Designing a minibinder against a P-loop hydrolase

The starting design is a helical minibinder of 63 residues that rests its second and third helices against loops of the target, a P-loop containing nucleoside triphosphate hydrolase from Syntrophomonadaceae.

Target sequence: MISFVGRHNSGKTTLLSQVINHLSQLGYKTAVVKHAPHTLNIEPRKDSERLYQAGADFVMASSPELAITYCRQEQELDFSEILKQIPEDIDLIIVEGFKNEPLDKIEVLRQEIDPVPMLLPKTRALITDINMPVDLPVFSFSQCAEITDFILRFLKVDLPG

Starting design: GPEFDEAELEAIIAEWYEQSGGEQQTMIAFFREYISEQDDLSPKEKAELFQILFKLYKELKNQ

Co-folded model of the target and the binder:
């Protein structure tokens, strides 16, 4: 598994959406784990969200192609506990955040947000709009195919199917 | 925007390197703090300053 780390609003989610779409087009099954260290604020715009906000401890909205689950918890799950909930038929796990976990990382940085890199332990590449003289692979935000290929090679993921 | 005096920056880095031993994790923290102490820099100017500092660090480390 590999984690994308960077400052808030650095473009991580937009970039990850493009990478995930590319992996899906190649036939890979992906899981995504996002760290949300702040309280998730849900405005009750859907019936299922209203039922959760009313105090239900478990709500499932079930449809033919999608199930959405809201689970009330008293404390945040540990990262290892989160991983146990991932289906076994997933080809690769992509993490957004969890910067303090001992994961292999890709750092995303934008000049306008924070031009100084973190270069946390186990950083394997940067994605940036800055000409960065580091001894790591550096990609631009436009290089979705190259970034996806790097991830697959780094993780040594077998071809799907 | 400001022009950075590379000779002055090189002297600053050399002094820090001698005192700290020049490990990469301490370098990032030092450069971040140094850049934050500079008044009125744009994000682009901060990026340029970091690039210069990192280049000078690499040159010093390879001596």
């Amino acid at each position: 598994m590999i984690s994308f780390v960077g400052r808030h609003n650095s473009g991580k989610t937009t970039l990850l959406s493009q990478v995930i779409n590319h992996l899906s087009q190649l036939g890979y099954k992906t899981a995504v784990v996002k760290h949300a260290p702040h309280t998730l604020n849900i405005e009750p715009r859907k019936d299922s969200e209203r039922l959760y906000q009313a105090g239900a401890d478990f709500v499932m909205a079930s449809s033919p192609e999608l199930a959405i689950t809201y689970c009330r918890q008293e404390q945040e799950l540990d990262f290892s506990e989160i991983l146990k909930q991932i289906p076994e038929d997933i080809d690769l796990i992509i993490v957004e955040g969890f910067k303090n976990e001992p994961l292999d990382k890709i750092e995303v940085l934008r000049q306008e947000i924070d031009p100084v890199p973190m270069l946390l332990p186990k950083t394997r590449a940067l994605i940036t709009d800055i000409n960065m003289p580091v001894d790591l692979p550096v990609f631009s935000f436009s290089q979705c195919a190259e970034i996806t290929d790097f991830i697959l090679r780094f993780l040594k993921v077998d071809l799907p199917g | 925007g400001p022009e950075f005096d590379e000779a002055e920056l090189e002297a600053i880095i050399a002094e820090w390197y001698e005192q700290s031993g020049g490990e990469q994790q301490t370098m990032i923290a030092f450069f971040r703090e140094y850049i934050s102490e500079q008044d009125d820099l744009s994000p682009k100017e901060k990026a340029e300053l970091f690039q210069i500092l990192f280049k000078l660090y690499k040159e010093l480390k390879n001596q």

From binder helix 2, Q25 and I28 meet the target around L119, while R32 forms a salt bridge with target D114. Helix 3 runs from binder P43, beside target Q111, to binder K58, paired with target D135. Between them, F50 and F54 cover a nonpolar patch that includes target V116, P117, M132, P133 and V134.

All structures and outcomes here are computed predictions, with no binding measurements behind them. Each step makes substitutions in the binder and is compared with the running best, initially the starting design.

Step 1 makes P43→N and Q51→K in helix 3. P43 lies against target Q111, and Q51 touches target P133 while hydrogen bonding to the N131 backbone. The pair is predicted to be helpful and is carried forward. K51 preserves the old contacts, while N43 adds contact with target P115 and hydrogen bonds to the Q111 and E112 backbone. An amide suits exposed loop backbone, which may explain the gain.

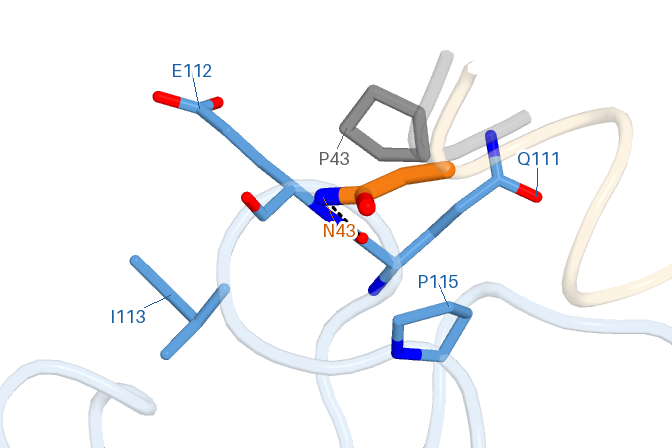
P43→N beside target Q111, E112, I113 and P115, with the old side chain gray, the new one orange and target residues blue. Only one of the repeated predictions is pictured each time, with dashes for its possible hydrogen bonds; a bond that most other predictions lack is treated as absent in the text.

Step 2 combines Q25→R, E45→D and F54→W. Q25 touches target P121 and hydrogen bonds to the L119 backbone, E45 has no lasting contact, and F54 covers target P133 and V134. The prediction is helpful, so all three stay. R25 keeps only the P121 contact, but W54 extends to target L119 and hydrogen bonds to the P133 backbone. Binder I35 also settles on target V116. Tryptophan's broad ring and NH donor plausibly contribute.

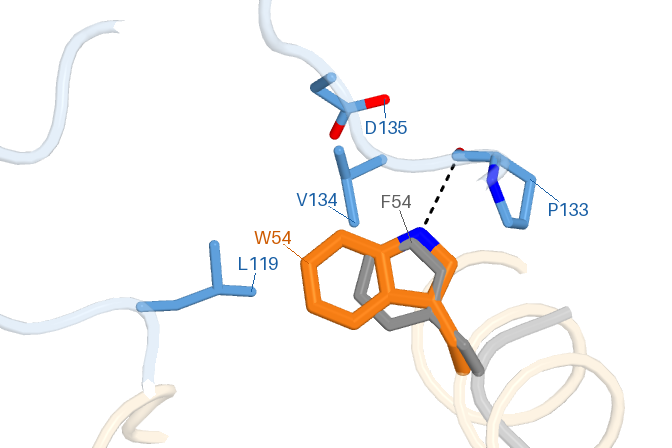
F54→W with target L119, P133, V134 and D135.

Step 3 tries K44→T and W54→V. K44 grazes target Q111, whereas W54 spans target L119, P133 and V134. This is predicted to be very harmful. No reliable bound arrangement emerges, though one may suspect that valine is too small to replace the ring.

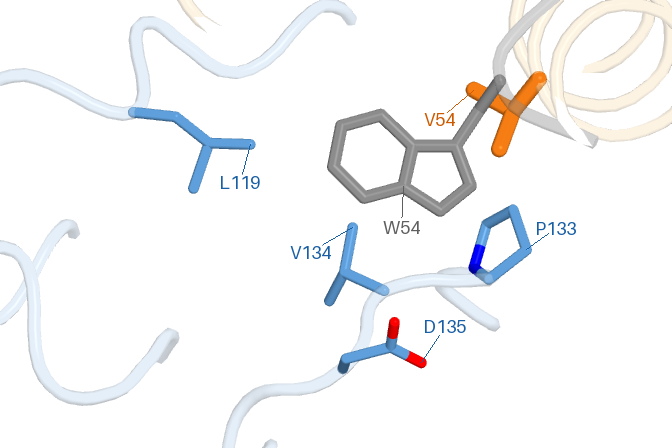
W54→V with target L119, P133, V134 and D135.

Step 4 makes K44→R, K46→G, F50→L and K58→E. The old residues respectively brush target Q111, touch P115, cover V116, P117 and M132, and pair with D135. The set is predicted to be severely harmful, and the binder cannot be placed with confidence. Lost aromatic surface, a helix-weakening glycine and charge repulsion are all possible causes.

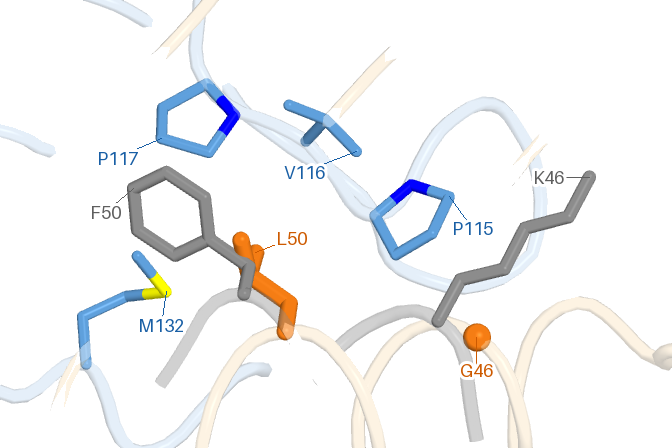
F50→L and K46→G with target P115, V116, P117 and M132.

In step 5, R25→Q and A47→L replace residues resting on target P121 and I130 respectively. The change is predicted to be harmless but brings no gain, and the running best stands. Q25 still touches P121, and L47 adds target P115 and M132. Those additions may be offset as binder N43 stops packing against target Q111 and K46 leaves P115.

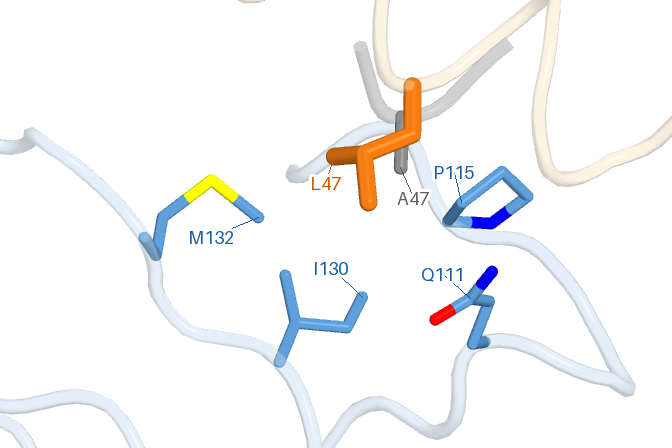
A47→L with target Q111, P115, I130 and M132.

Step 6 introduces Q24→V and R32→N in helix 2. Q24 only skims target L119. R32, though near the like charge of target R7, pairs with D114, lies against V116 and hydrogen bonds to its backbone. The predicted effect is strongly harmful. V24 has no stable contact, N32 offers only a hydrogen bond to the target P117 backbone, and binder W54 loses L119. Arginine's reach and charge are probably missed.

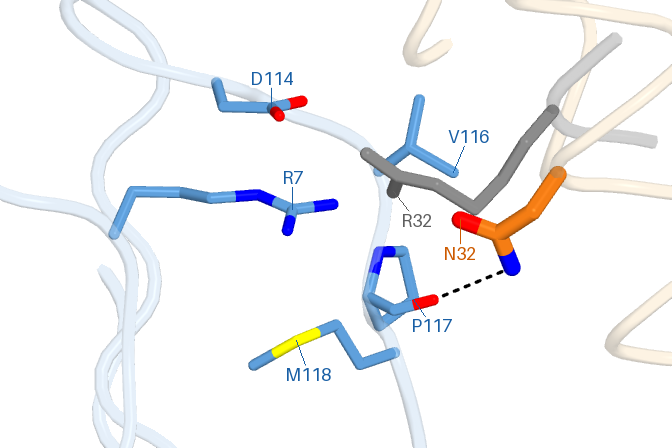
R32→N with target R7, D114, V116, P117 and M118.

Step 7 pairs I35→L, at the contact with target V116, and K58→E, at the salt bridge with target D135. Together they are predicted to be harmful. L35 hardly reaches V116, E58 puts a negative charge near D135, and contacts around target Q111 and P115 shift. Looser packing, repulsion or both could be responsible.

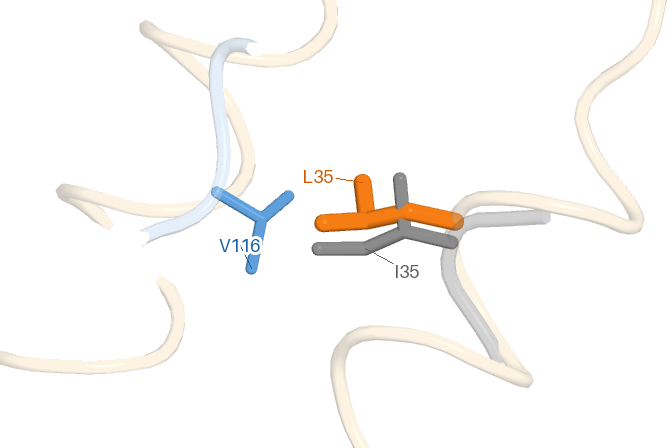
I35→L beside target V116.

Step 8 makes G1→S at the N-terminus and K55→I in helix 3, where neither old residue has a persistent target contact. The result is predicted to be helpful, and both join the running best. S1 stays clear of the target and I55 just brushes target P133, so the contacts do little to explain the gain.

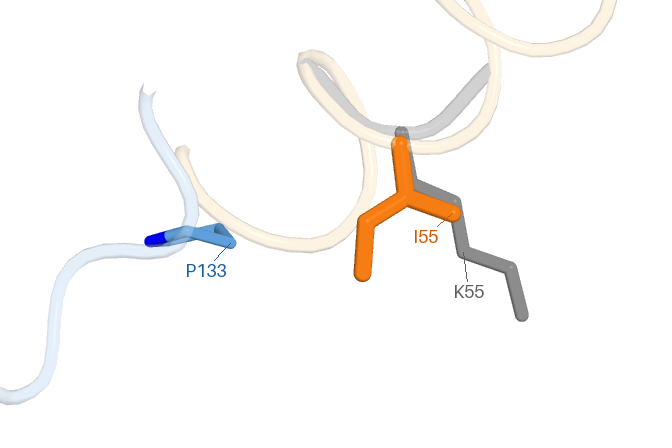
K55→I beside target P133.

Step 9 tries I28→Y, I35→L and K51→T. The isoleucines sit on target L119 and V116, and K51 engages target P133 and the N131 backbone. The combination is predicted to be very harmful and yields no trustworthy complex. Tyrosine may crowd its site, or threonine may fall short of N131, but the effects cannot be separated.

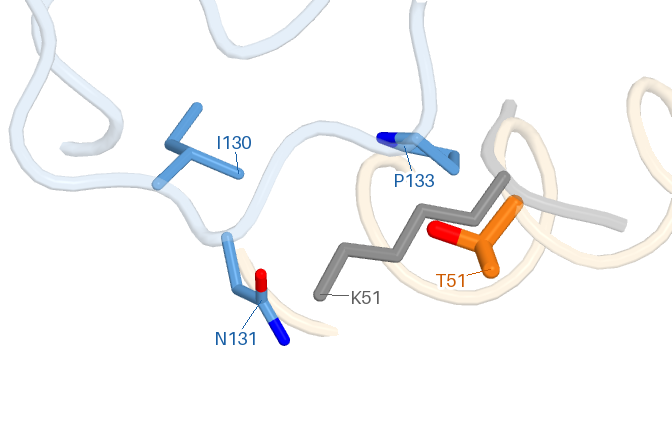
K51→T with target I130, N131 and P133.

Step 10 makes S36→G, at a position without regular target contact, and F50→W, over target V116, P117 and M132. The prediction is harmless, with about the same standing, and neither is kept. W50 gains target L119 and V134 but gives up V116. That trade, or glycine's cost to the helix, may cancel any benefit.

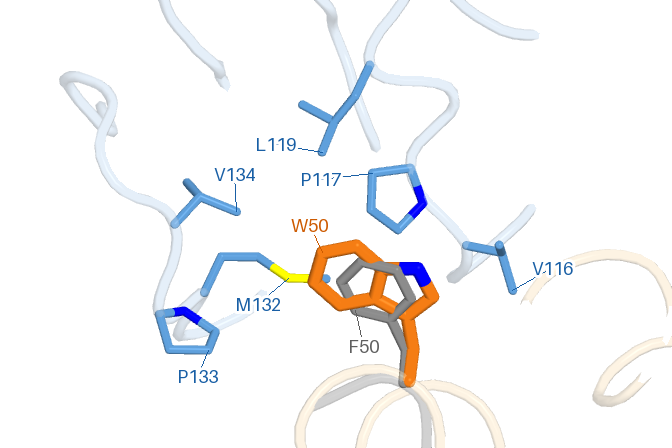
F50→W with target V116, P117, L119, M132, P133 and V134.

Step 11 combines I35→V, A47→I, F50→H and K51→E. The old residues touch, in order, target V116, I130, the patch around P117, and N131 with P133. A very harmful effect is predicted, with no dependable binding geometry. Polar histidine seems a poor match for a nonpolar patch, but any of the four could contribute.

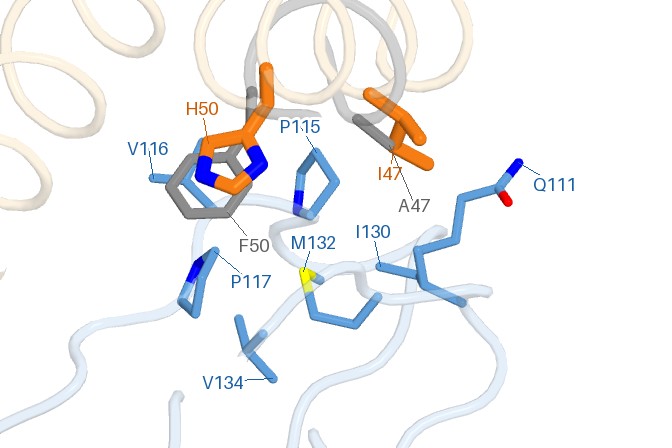
A47→I and F50→H with target Q111, P115, V116, P117, I130, M132 and V134.

Step 12 makes E8→A, E23→D, F31→I and F50→W. Only F50 has steady target contacts, with V116, P117 and M132. This set is predicted to be helpful and becomes the running best. W50 now retains those partners and adds target L119, P133 and V134, while binder K46 leaves P115 and W54 leaves V134. Since F50→W gave no net gain alongside S36→G, context appears to matter. Perhaps the other substitutions, which stay off the target, help seat the ring.

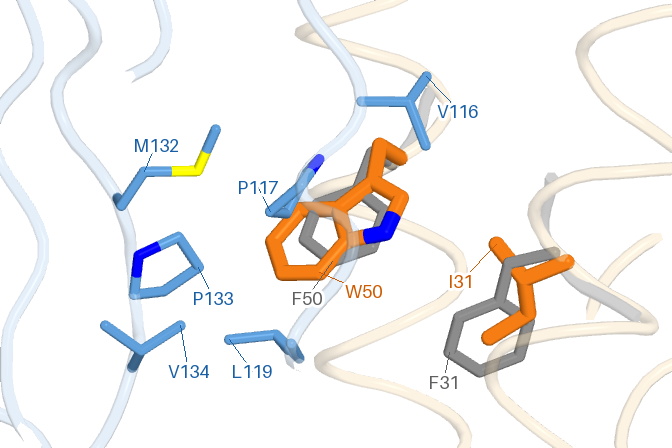
F50→W and F31→I with target V116, P117, L119, M132, P133 and V134.

Step 13 tries N43→L and I55→T. N43 hydrogen bonds to the target backbone at Q111 and E112, and I55 by now rests on target P133. The pair is predicted to be harmful. L43 touches target E112 and P115, but its side chain cannot hydrogen bond, and T55 scarcely meets P133. Either loss could account for the decline.

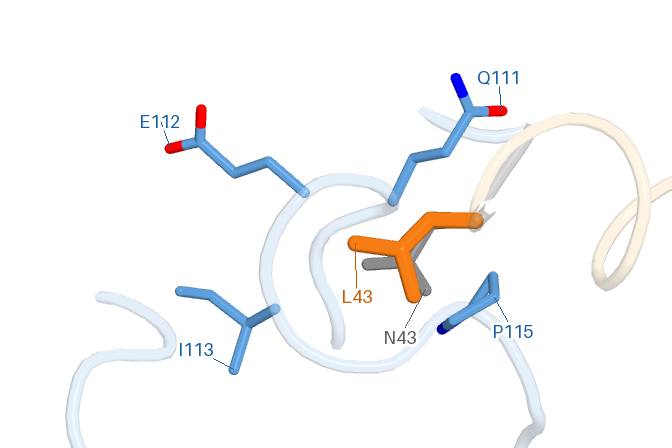
N43→L with target Q111, E112, I113 and P115.

In step 14, R25→V replaces a residue lying on target P121, and W54→I one covering target L119 and P133. This is predicted to be strongly harmful. V25 and I54 make only glancing contact with P121 and P133, and binder A47 and I55 lose their partners, although K58 gains a hydrogen bond to the P133 backbone. The shorter side chains probably cannot span the gap.

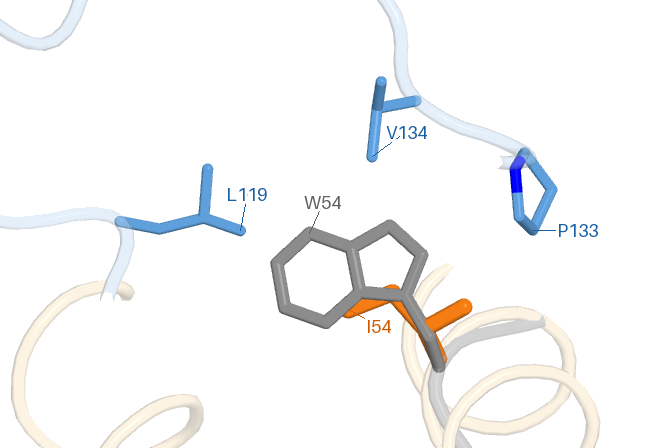
W54→I with target L119, P133 and V134.

Step 15 makes K44→T and W50→I. K44 now leans on target Q111, and W50 covers the central nonpolar patch. The predicted outcome is very harmful, and no convincing placement is found. Isoleucine likely leaves much of the patch uncovered, though K44→T, also present in step 3, may share the blame.

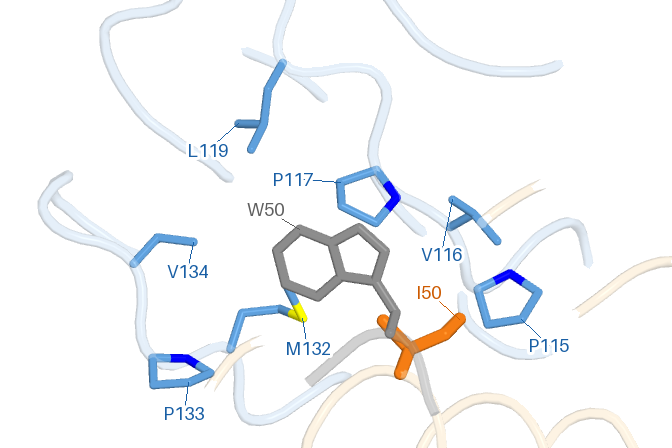
W50→I with target P115, V116, P117, L119, M132, P133 and V134.

Step 16 pairs A47→V, over target I130, with K51→E, beside target N131 and P133. These are predicted to be severely harmful. V47 adds target Q111 and P115, and both binder tryptophans shift their contacts. E51 stays on P133 but loses the hydrogen bond to N131, plausibly because a carboxylate cannot donate one. Valine's branched shape may also suit the helix poorly.

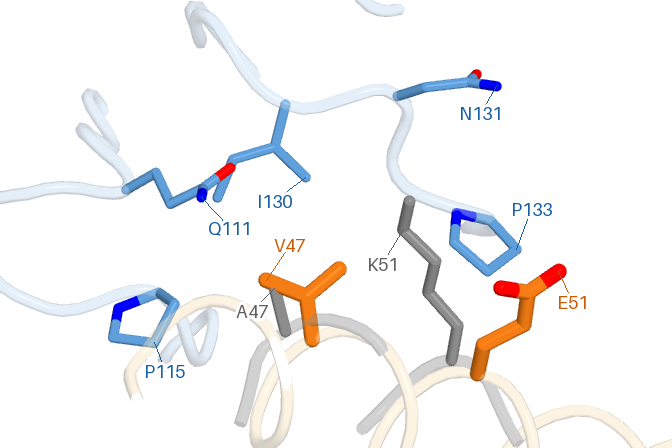
A47→V and K51→E with target Q111, P115, I130, N131 and P133.

Step 17 makes N43→D and K51→R, both at residues that hydrogen bond to target backbone, at Q111 and E112 and at N131 respectively. The prediction is strongly harmful. Both new residues keep their packing but lose those bonds, while binder R32 gains one to the target P117 backbone. Aspartate lacks asparagine's side-chain donor, and arginine's failure to bond suggests that geometry matters at position 51 beyond positive charge.

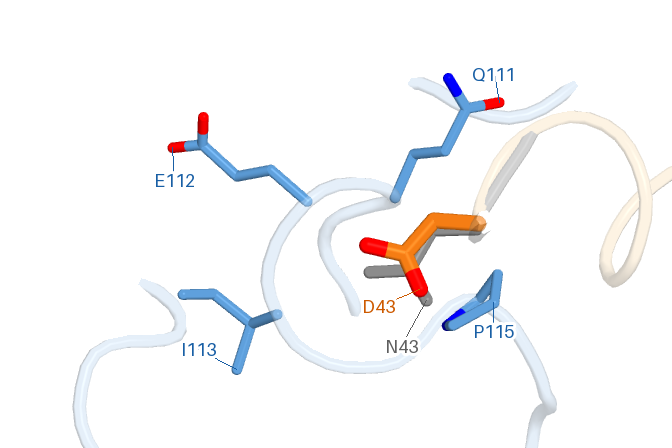
N43→D with target Q111, E112, I113 and P115.

The best design overall comes from step 12 and accumulates the substitutions of steps 1, 2, 8 and 12. It is predicted to be far better than the start, with a confidently modelled interface.

Final design: SPEFDEAALEAIIAEWYEQSGGDQRTMIAFIREYISEQDDLSNKDKAELWKILWILYKELKNQ

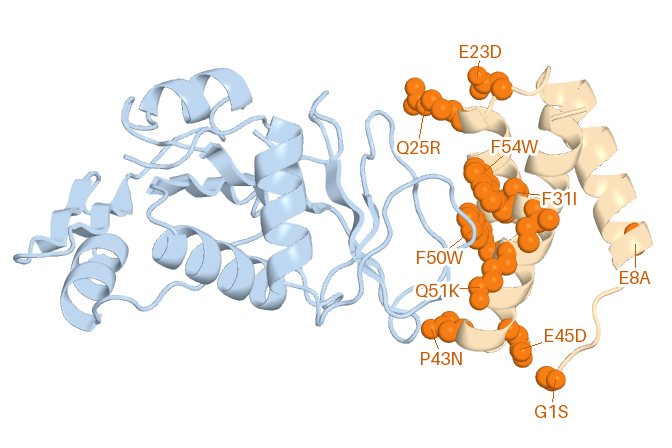
The whole final complex, with the target pale blue, the binder pale orange and side chains that differ from the start as orange spheres.

For this target, the predictions favor large aromatics at binder positions 50 and 54, with tryptophans covering the nonpolar surface around target P117, L119, M132 and P133. Around them, they favor isoleucines at 28, 35 and 55, a long side chain at 25 to reach target P121, and alanine at 47, where leucine also appears tolerated. The preferred polar anchors are binder N43 against the target Q111 and E112 backbone, K51 against the N131 backbone, and R32 paired with D114.

They disfavor smaller side chains at 50 and 54, shortening R32, losing the backbone hydrogen bonds at 43 and 51, and placing an acid at 58 beside target D135. Because every step changes several residues together, each preference remains an inference about combinations.